# Side-chain changes at a nanobody interface with a DUF736 protein

The surface covered by this nanobody was a stretch of strands and flanking loops on a DUF736 domain-containing protein from Alphaproteobacteria. The strands offered tryptophans, tyrosines and a glutamate, while the loops were rich in arginine and lysine.

Target sequence: MKIGTFTKTDDGTFTGRIATLNLTADLIFQPAGDKTNDKAPDFRVVSANTNAECGAGWHEMSRNNKPYISVKIDDPSFAYPIWAALTRDDSGELSLYWDRPKAKRNDPSDTADQGETL

Starting nanobody: QVQLVESGGGVVQPGRSLRLSCAASGSDSYIIEMGWYRQAPGKQRELVASIFIPFGDTNYADSVKGRFTISRDNSKNTMYLQMNSLKPEDTAVYYCYADVYTASGGGYYSADTYWGQGTQVTVSS

Predicted complex (target, then binder):
């Protein structure tokens, strides 16, 4: 599912918008600078509206040798993080793609630690 | 962690068809890419077909193009490989795989490949 459209600027920054039925957000993918290890993010994801850092991005390659940016976006109002892929579509447009996770999630009510609050 | 279970393998004559299924289960996992590898005796495991989940792009090995079709049921955790016009050289153990991303605290992520147990496909007269 296409959930957003982005533009790359000359400095390697991506800017764009997520627009779904219930989610609208203007985002900036800022290059993170020099990495200290290969697992560190290549990008910080920042809300253009609030300047809040809300995610991270990583350069990746599909098994069909198609480059994309793996993007994690999170917010305290989300039940789960959004994982998406930024890539060029057939028209050459930079589009953000998402699909619903298919694996069954762990049920928090299966734990025996439901109890006392302080 | 993701568990993958293949089914649909068997023994068939050349020119016949089989449909493999791969059911995925597990917790809190983002599957970015799924597909099929195969391994014939004495050979290296080779990519047969893949689907990039967010965009739906498919990829096929040259040896199976036009005969095999990968698909996914969006309402179920199931991926399929339709194998038509089977040849003796298609004889192998077929493994489904899933590439899965998770993020740990501190902004690091891990990308892991999960494998099924394999299902035998034998094409012989």
């Amino acid at each position: 599912m296409k959930i957003g459209t982005f533009t790359k600027t000359d400095d390697g920054t991506f800017t764009g918008r997520i627009a779904t039925l219930n989610l609208t957000a203007d985002l900036i993918f800022q290059p993170a600078g020099d990495k200290t290890n290969d697992k560190a993010p290549d990008f910080r994801v920042v809300s253009a509206n609030t300047n809040a850092e809300c995610g991270a991005g990583w350069h990746e390659m599909s098994r069909n040798n198609k480059p994309y940016i793996s993007v994690k976006i999170d917010d305290p109002s989300f039940a789960y993080p959004i994982w998406a892929a930024l890539t060029r579509d057939d028209s050459g447009e930079l589009s953000l793609y998402w699909d619903r996770p298919k694996a069954k999630r762990n049920d928090p009510s299966d734990t025996a630690d439901q109890g006392e609050t302080l | 962690q993701v568990q993958l279970v293949e089914s649909g393998g068997g023994v068939v004559q050349p020119g016949r068809s089989l449909r493999l299924s791969c059911a995925a289960s597990g917790s809190d996992s983002y599957i970015i890419e799924m597909g099929w590898y195969r391994q014939a005796p004495g050979k290296q495991r080779e990519l047969v077909a893949s689907i990039f989940i967010p965009f739906g792009d498919t990829n096929y090995a040259d040896s199976v193009k036009g005969r095999f079709t990968i698909s996914r049921d969006n309402s179920k955790n199931t991926m399929y490989l339709q194998m038509n016009s089977l040849k003796p050289e298609d004889t192998a153990v077929y493994y489904c795989y899933a590439d899965v991303y998770t993020a740990s605290g501190g902004g690091y992520y891990s990308a892991d490949t999960y494998w099924g147990q394999g299902t035998q496909v034998t094409v012989s007269s």

All structures and effects on binding were computed, not measured. Residues are numbered sequentially along each chain, without an antibody numbering scheme.

## Aspartate in place of Glu33

This CDR1 variant was predicted to lower affinity. Glu33 had rested against target Arg63 and hydrogen-bonded to its backbone. Aspartate keeps the charge with less reach, which may have strained that contact, but the variant could not be placed reliably. Glutamate stayed.

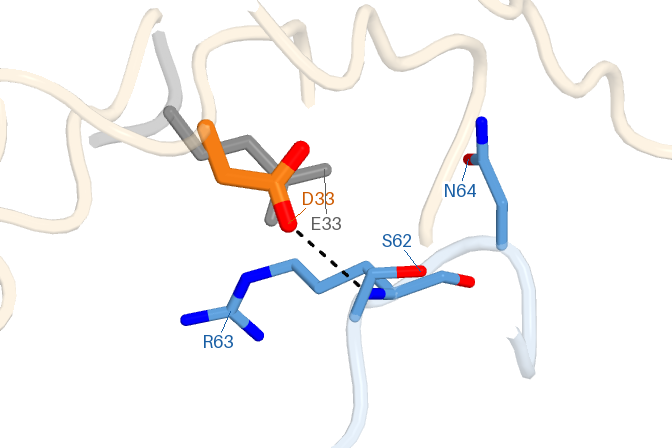
Aspartate (orange) in place of Glu33 (gray), with target Ser62, Arg63 and Asn64 (blue). Only one of the repeated predictions is pictured each time, with dashes for its possible hydrogen bonds; only those that persist from model to model count as bonds in the text.

## Methionine in place of Asp99

For this CDR3 variant, binding was expected to be far weaker than the starting design's. Binder Asp99 had formed a salt bridge with target Arg63, which neutral methionine cannot do. That loss was a plausible cause, although no dependable pose emerged, and the change was dropped.

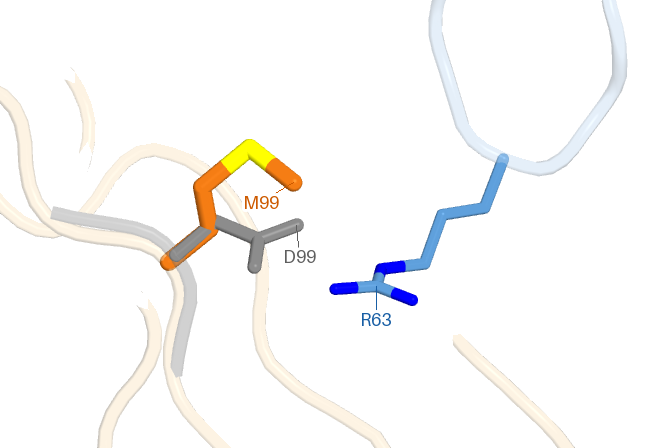
Methionine in place of Asp99, overlaid on the earlier pose beside target Arg63.

## Asparagine in place of Phe55

This CDR2 change seemed to leave predicted affinity higher. Both side chains lay against target Tyr97, and binder Tyr101 gained contact with target Ser70. The site apparently did not need a large hydrophobic ring. This became the best design so far.

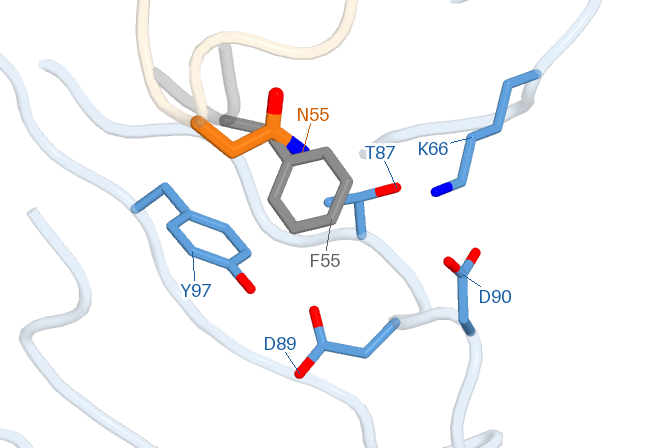
Asparagine in place of Phe55, with target Lys66, Thr87 and Tyr97.

## Proline in place of Glu33

Proline rendered the binder far less potent in modelled binding and was discarded. It lacks the carboxylate that reached the backbone of target Arg63, and it constrains the binder's own backbone. Either could have mattered, but no trustworthy structure was available.

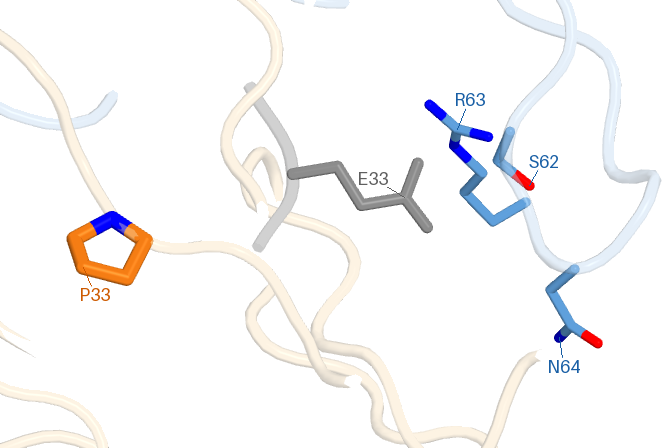
Proline in place of Glu33, overlaid on the earlier pose near target Ser62, Arg63 and Asn64.

## Arginine in place of Ser50

This CDR2 variant was predicted to lower affinity sharply. Serine had only grazed target Arg63. Arginine lay against target Asn64 and hydrogen-bonded to it, but the binder shifted and its Tyr101 left target Trp83. Bulk and positive charge probably fitted poorly near Arg63, and serine stayed.

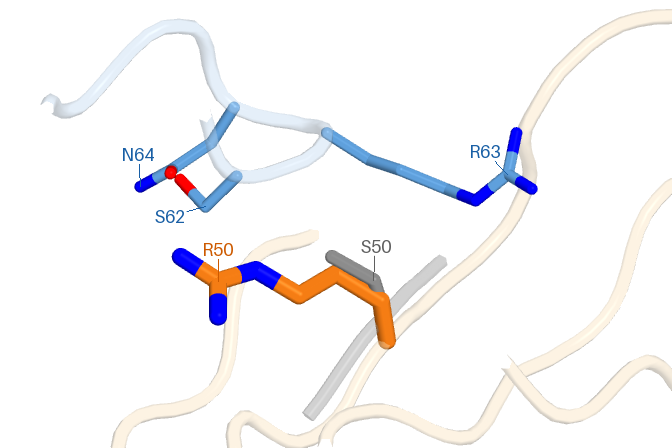
Arginine in place of Ser50, with target Ser62, Arg63 and Asn64.

## Lysine in place of Ala111

For this CDR3 variant, binding was expected to be stronger than that of the best design so far. Alanine had scarcely reached target Glu60, whereas the long, positive lysine formed a salt bridge with it, the likely source of the gain. Lys111 was carried forward with Asn55.

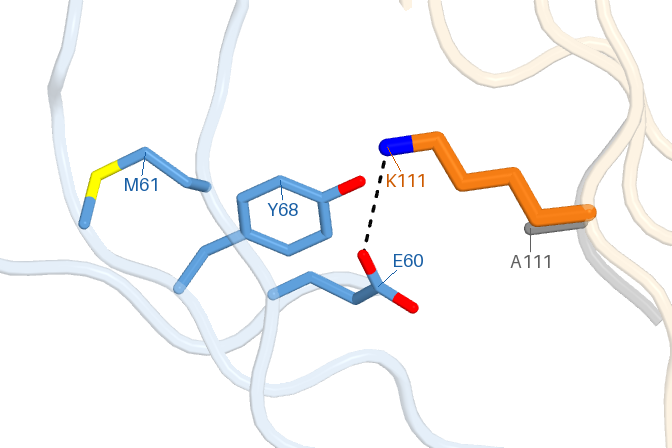
Lysine in place of Ala111, with target Glu60, Met61 and Tyr68.

## Aspartate in place of Ser29, valine in place of Ile32, aspartate in place of Thr113

Together, these changes appeared to leave computed affinity higher, and all were kept. Binder Asp113 turned threonine's hydrogen bond with target Arg63 into a salt bridge. Val32 met target Tyr68 as isoleucine had, and Asp29 brushed target Trp83 where serine had lacked a steady partner.

The binder also shifted. Its framework Leu47 met target Arg63, while its Ser75 and Lys76 hydrogen-bonded to the backbones of target Ala103 and Arg100, respectively. Some CDR2 contacts were lost. The new charge pair may have helped, but no single change could be credited.

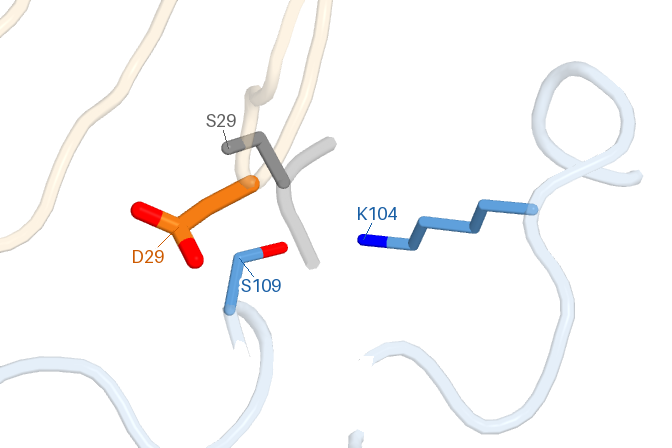
Aspartate in place of Ser29, with target Lys104 and Ser109.

## Threonine in place of Ile53

This CDR2 change left predicted binding about as strong as before and was not adopted. Both residues only skimmed target Asp99, so the added hydroxyl presumably had little to work with.

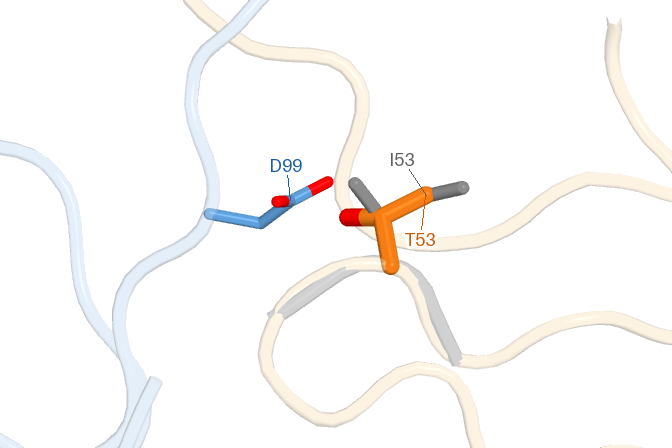
Threonine in place of Ile53, beside target Asp99.

## Isoleucine in place of Asp28, aspartate in place of Glu33, valine in place of Ile53

This variant was computed to be affinity-lowering and was set aside. Ile28 still touched target Lys102 but gave up aspartate's salt bridge to it. Asp33 kept the hydrogen bond to target Arg63's backbone while losing touch with target Ser62, and Val53 settled against target Asp99. The lost bridge was one suspect, though Asp33 had also fared poorly alone.

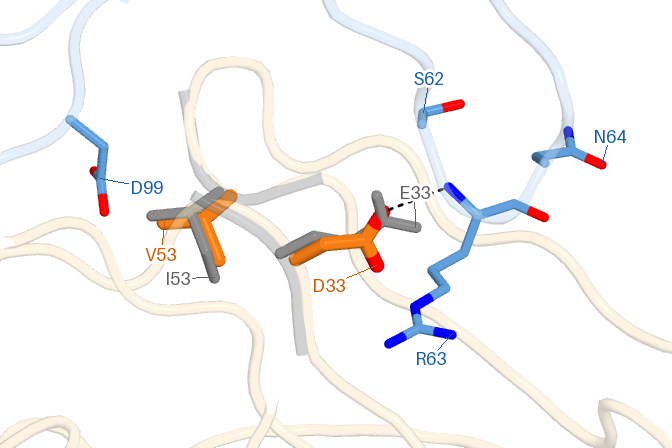
Aspartate in place of Glu33 and valine in place of Ile53, with target Ser62, Arg63, Asn64 and Asp99.

## Arginine in place of Gly106

Binding of this CDR3 variant was expected to be on par with the best design so far. Glycine had no lasting contact, and arginine merely grazed target Asp113 without forming a salt bridge. The position seemed peripheral, and glycine remained.

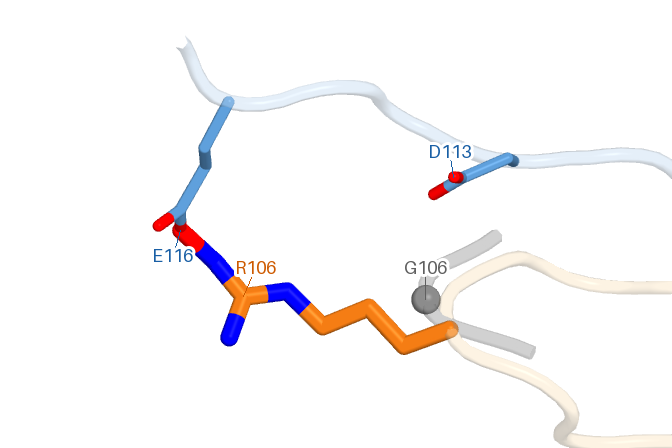
Arginine in place of Gly106, with target Asp113 and Glu116.

## Phenylalanine in place of Val32, arginine in place of Gly105, aspartate in place of Gly106

These changes seemed to leave modelled affinity lower, and none was kept. Valine had touched target Tyr68, while phenylalanine also reached target Ser70, Trp83, Ala84 and Ala85. However, binder Ser75 and Lys76 lost their hydrogen bonds to the target backbone. Binder positions 105 and 106 had no steady partners before or after. Either the bulky ring or reduced CDR3 flexibility could have been responsible.

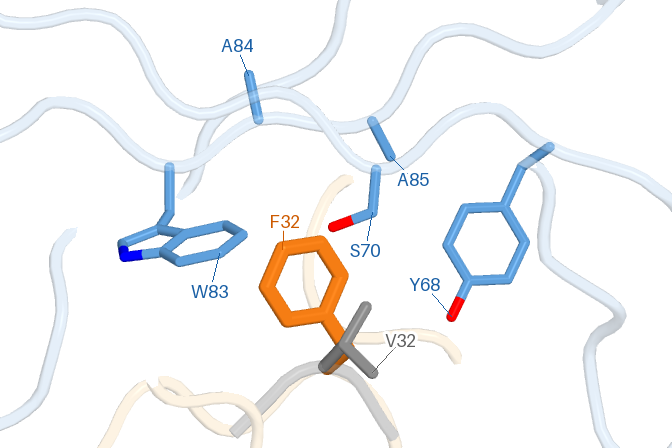
Phenylalanine in place of Val32, with target Tyr68, Ser70, Trp83, Ala84 and Ala85.

## Arginine in place of Tyr101

This CDR3 change rendered the binder neither more nor less potent in predicted binding. Tyrosine had nestled among target Trp58, Glu60, Ser70 and Trp83, hydrogen-bonding to Glu60 and Ser70. Arginine kept contact with Trp83 and formed a salt bridge with Glu60, perhaps offsetting the lost ring. Tyrosine stayed.

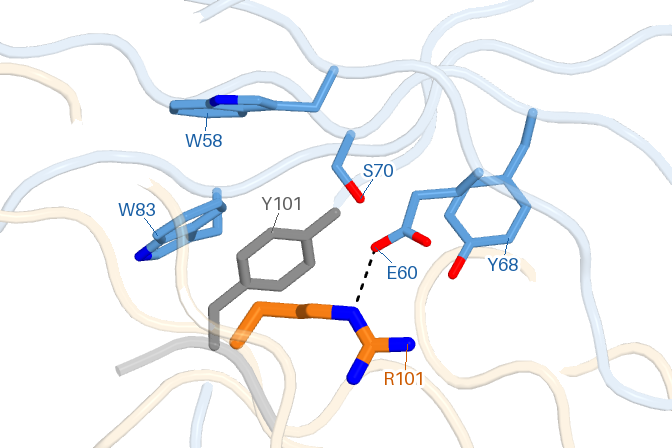
Arginine in place of Tyr101, with target Trp58, Glu60, Tyr68, Ser70 and Trp83.

## Glutamine in place of Tyr97

This variant was predicted to preserve affinity and was not taken forward. Binder Tyr97 had leaned on target Arg63, which glutamine hardly reached. New contacts, including a hydrogen bond from binder Lys111 to the backbone of target Met61, may have compensated.

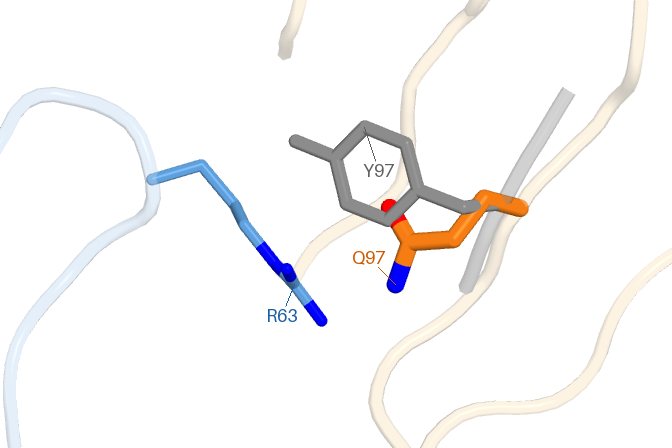
Glutamine in place of binder Tyr97, beside target Arg63.

## Isoleucine in place of Pro54

For this CDR2 variant, expected binding fell far below that of the best design so far. Proline had sat against target Ala85 and Tyr97, and isoleucine added target Ala84 and Trp98. Yet the binder moved, and its Ser75 and Lys76 lost their polar links to target Asp99, Arg100 and Ala103. Proline, which was retained, may have supported the pose by being compact and rigid.

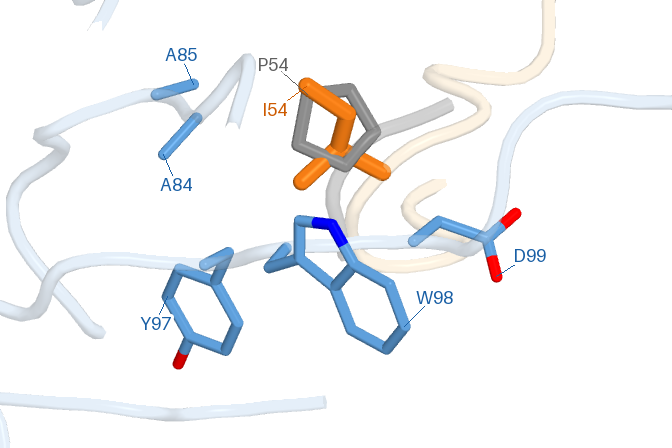
Isoleucine in place of Pro54, with target Ala84, Ala85, Tyr97, Trp98 and Asp99.

## Arginine in place of Ser27, glycine in place of Asn55, phenylalanine in place of Tyr109

This combination appeared to leave predicted affinity much lower and was rejected. Unlike serine, Arg27 approached target Lys102 and Lys104, bringing like charges together. Gly55 nearly lost contact with target Tyr97. Phe109 stayed against target Trp58 and Trp83 but lacked the hydroxyl that had bonded to target Lys72. The pose also shifted, and the individual effects could not be separated.

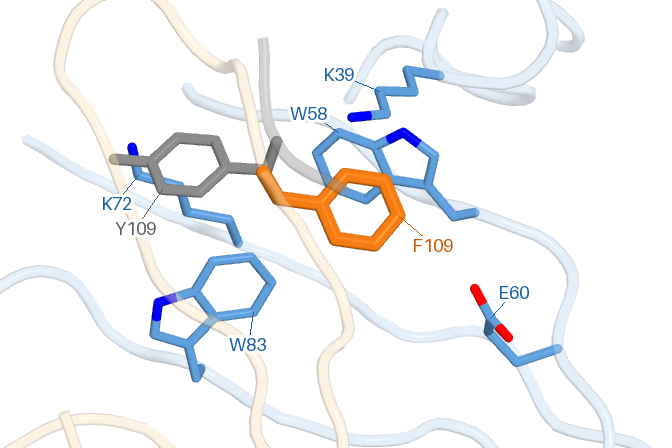
Phenylalanine in place of Tyr109, with target Trp58, Lys72 and Trp83.

## Arginine in place of Tyr30, serine in place of Val32, phenylalanine in place of Tyr109

These changes rendered the binder less potent in computed binding and were dropped. Arg30 lay on target Trp83 as tyrosine had, but the small, polar Ser32 scarcely met target Tyr68. Phe109 again lost the bond to target Lys72, although it gained contacts, including a backbone hydrogen bond with target Lys39. The binder shifted and shed polar links from Ser75 and Lys76, leaving no single clear cause.

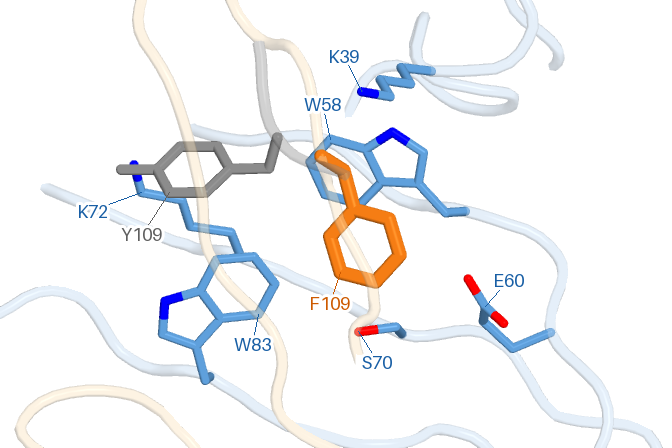
Phenylalanine in place of Tyr109, with target Lys39, Trp58, Glu60, Ser70, Lys72 and Trp83.

## The final design and the target's preferences

The best design overall carried Asp29, Val32, Asn55, Lys111 and Asp113. Its interface was modelled with confidence, and its predicted binding was far stronger than at the start.

Final nanobody: QVQLVESGGGVVQPGRSLRLSCAASGSDDYIVEMGWYRQAPGKQRELVASIFIPNGDTNYADSVKGRFTISRDNSKNTMYLQMNSLKPEDTAVYYCYADVYTASGGGYYSKDDYWGQGTQVTVSS

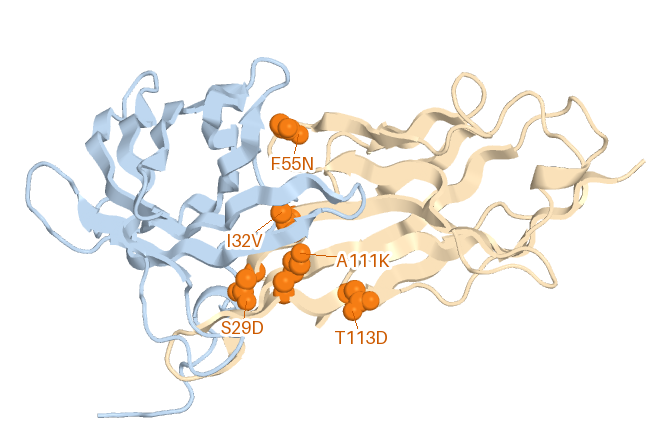
The final complex, with the target pale blue, the binder pale orange and the changed side chains as orange spheres.

The predictions favored complementary charges. Binder Asp99 and Asp113 paired with target Arg63, whose backbone was held by binder Glu33. Binder Lys111 paired with target Glu60, binder Asp28 with target Lys102, and framework Arg72 and Lys76 with target Asp99.

Over the target's aromatic strands, the favored binder placed tyrosines at 30, 101 and 109, a modest hydrophobic side chain at 32, phenylalanine at 52, proline at 54 and asparagine at 55. Binder positions 53, 97, 101 and 106 each tolerated a replacement without predicted gain.

The predictions argued against shortening or stiffening binder Glu33, removing the charge of binder Asp99, and placing arginine at 50 or isoleucine at 54. Extra local contact was generally a poor trade when the framework lost its hold on the target loop from Asp99 to Ala103.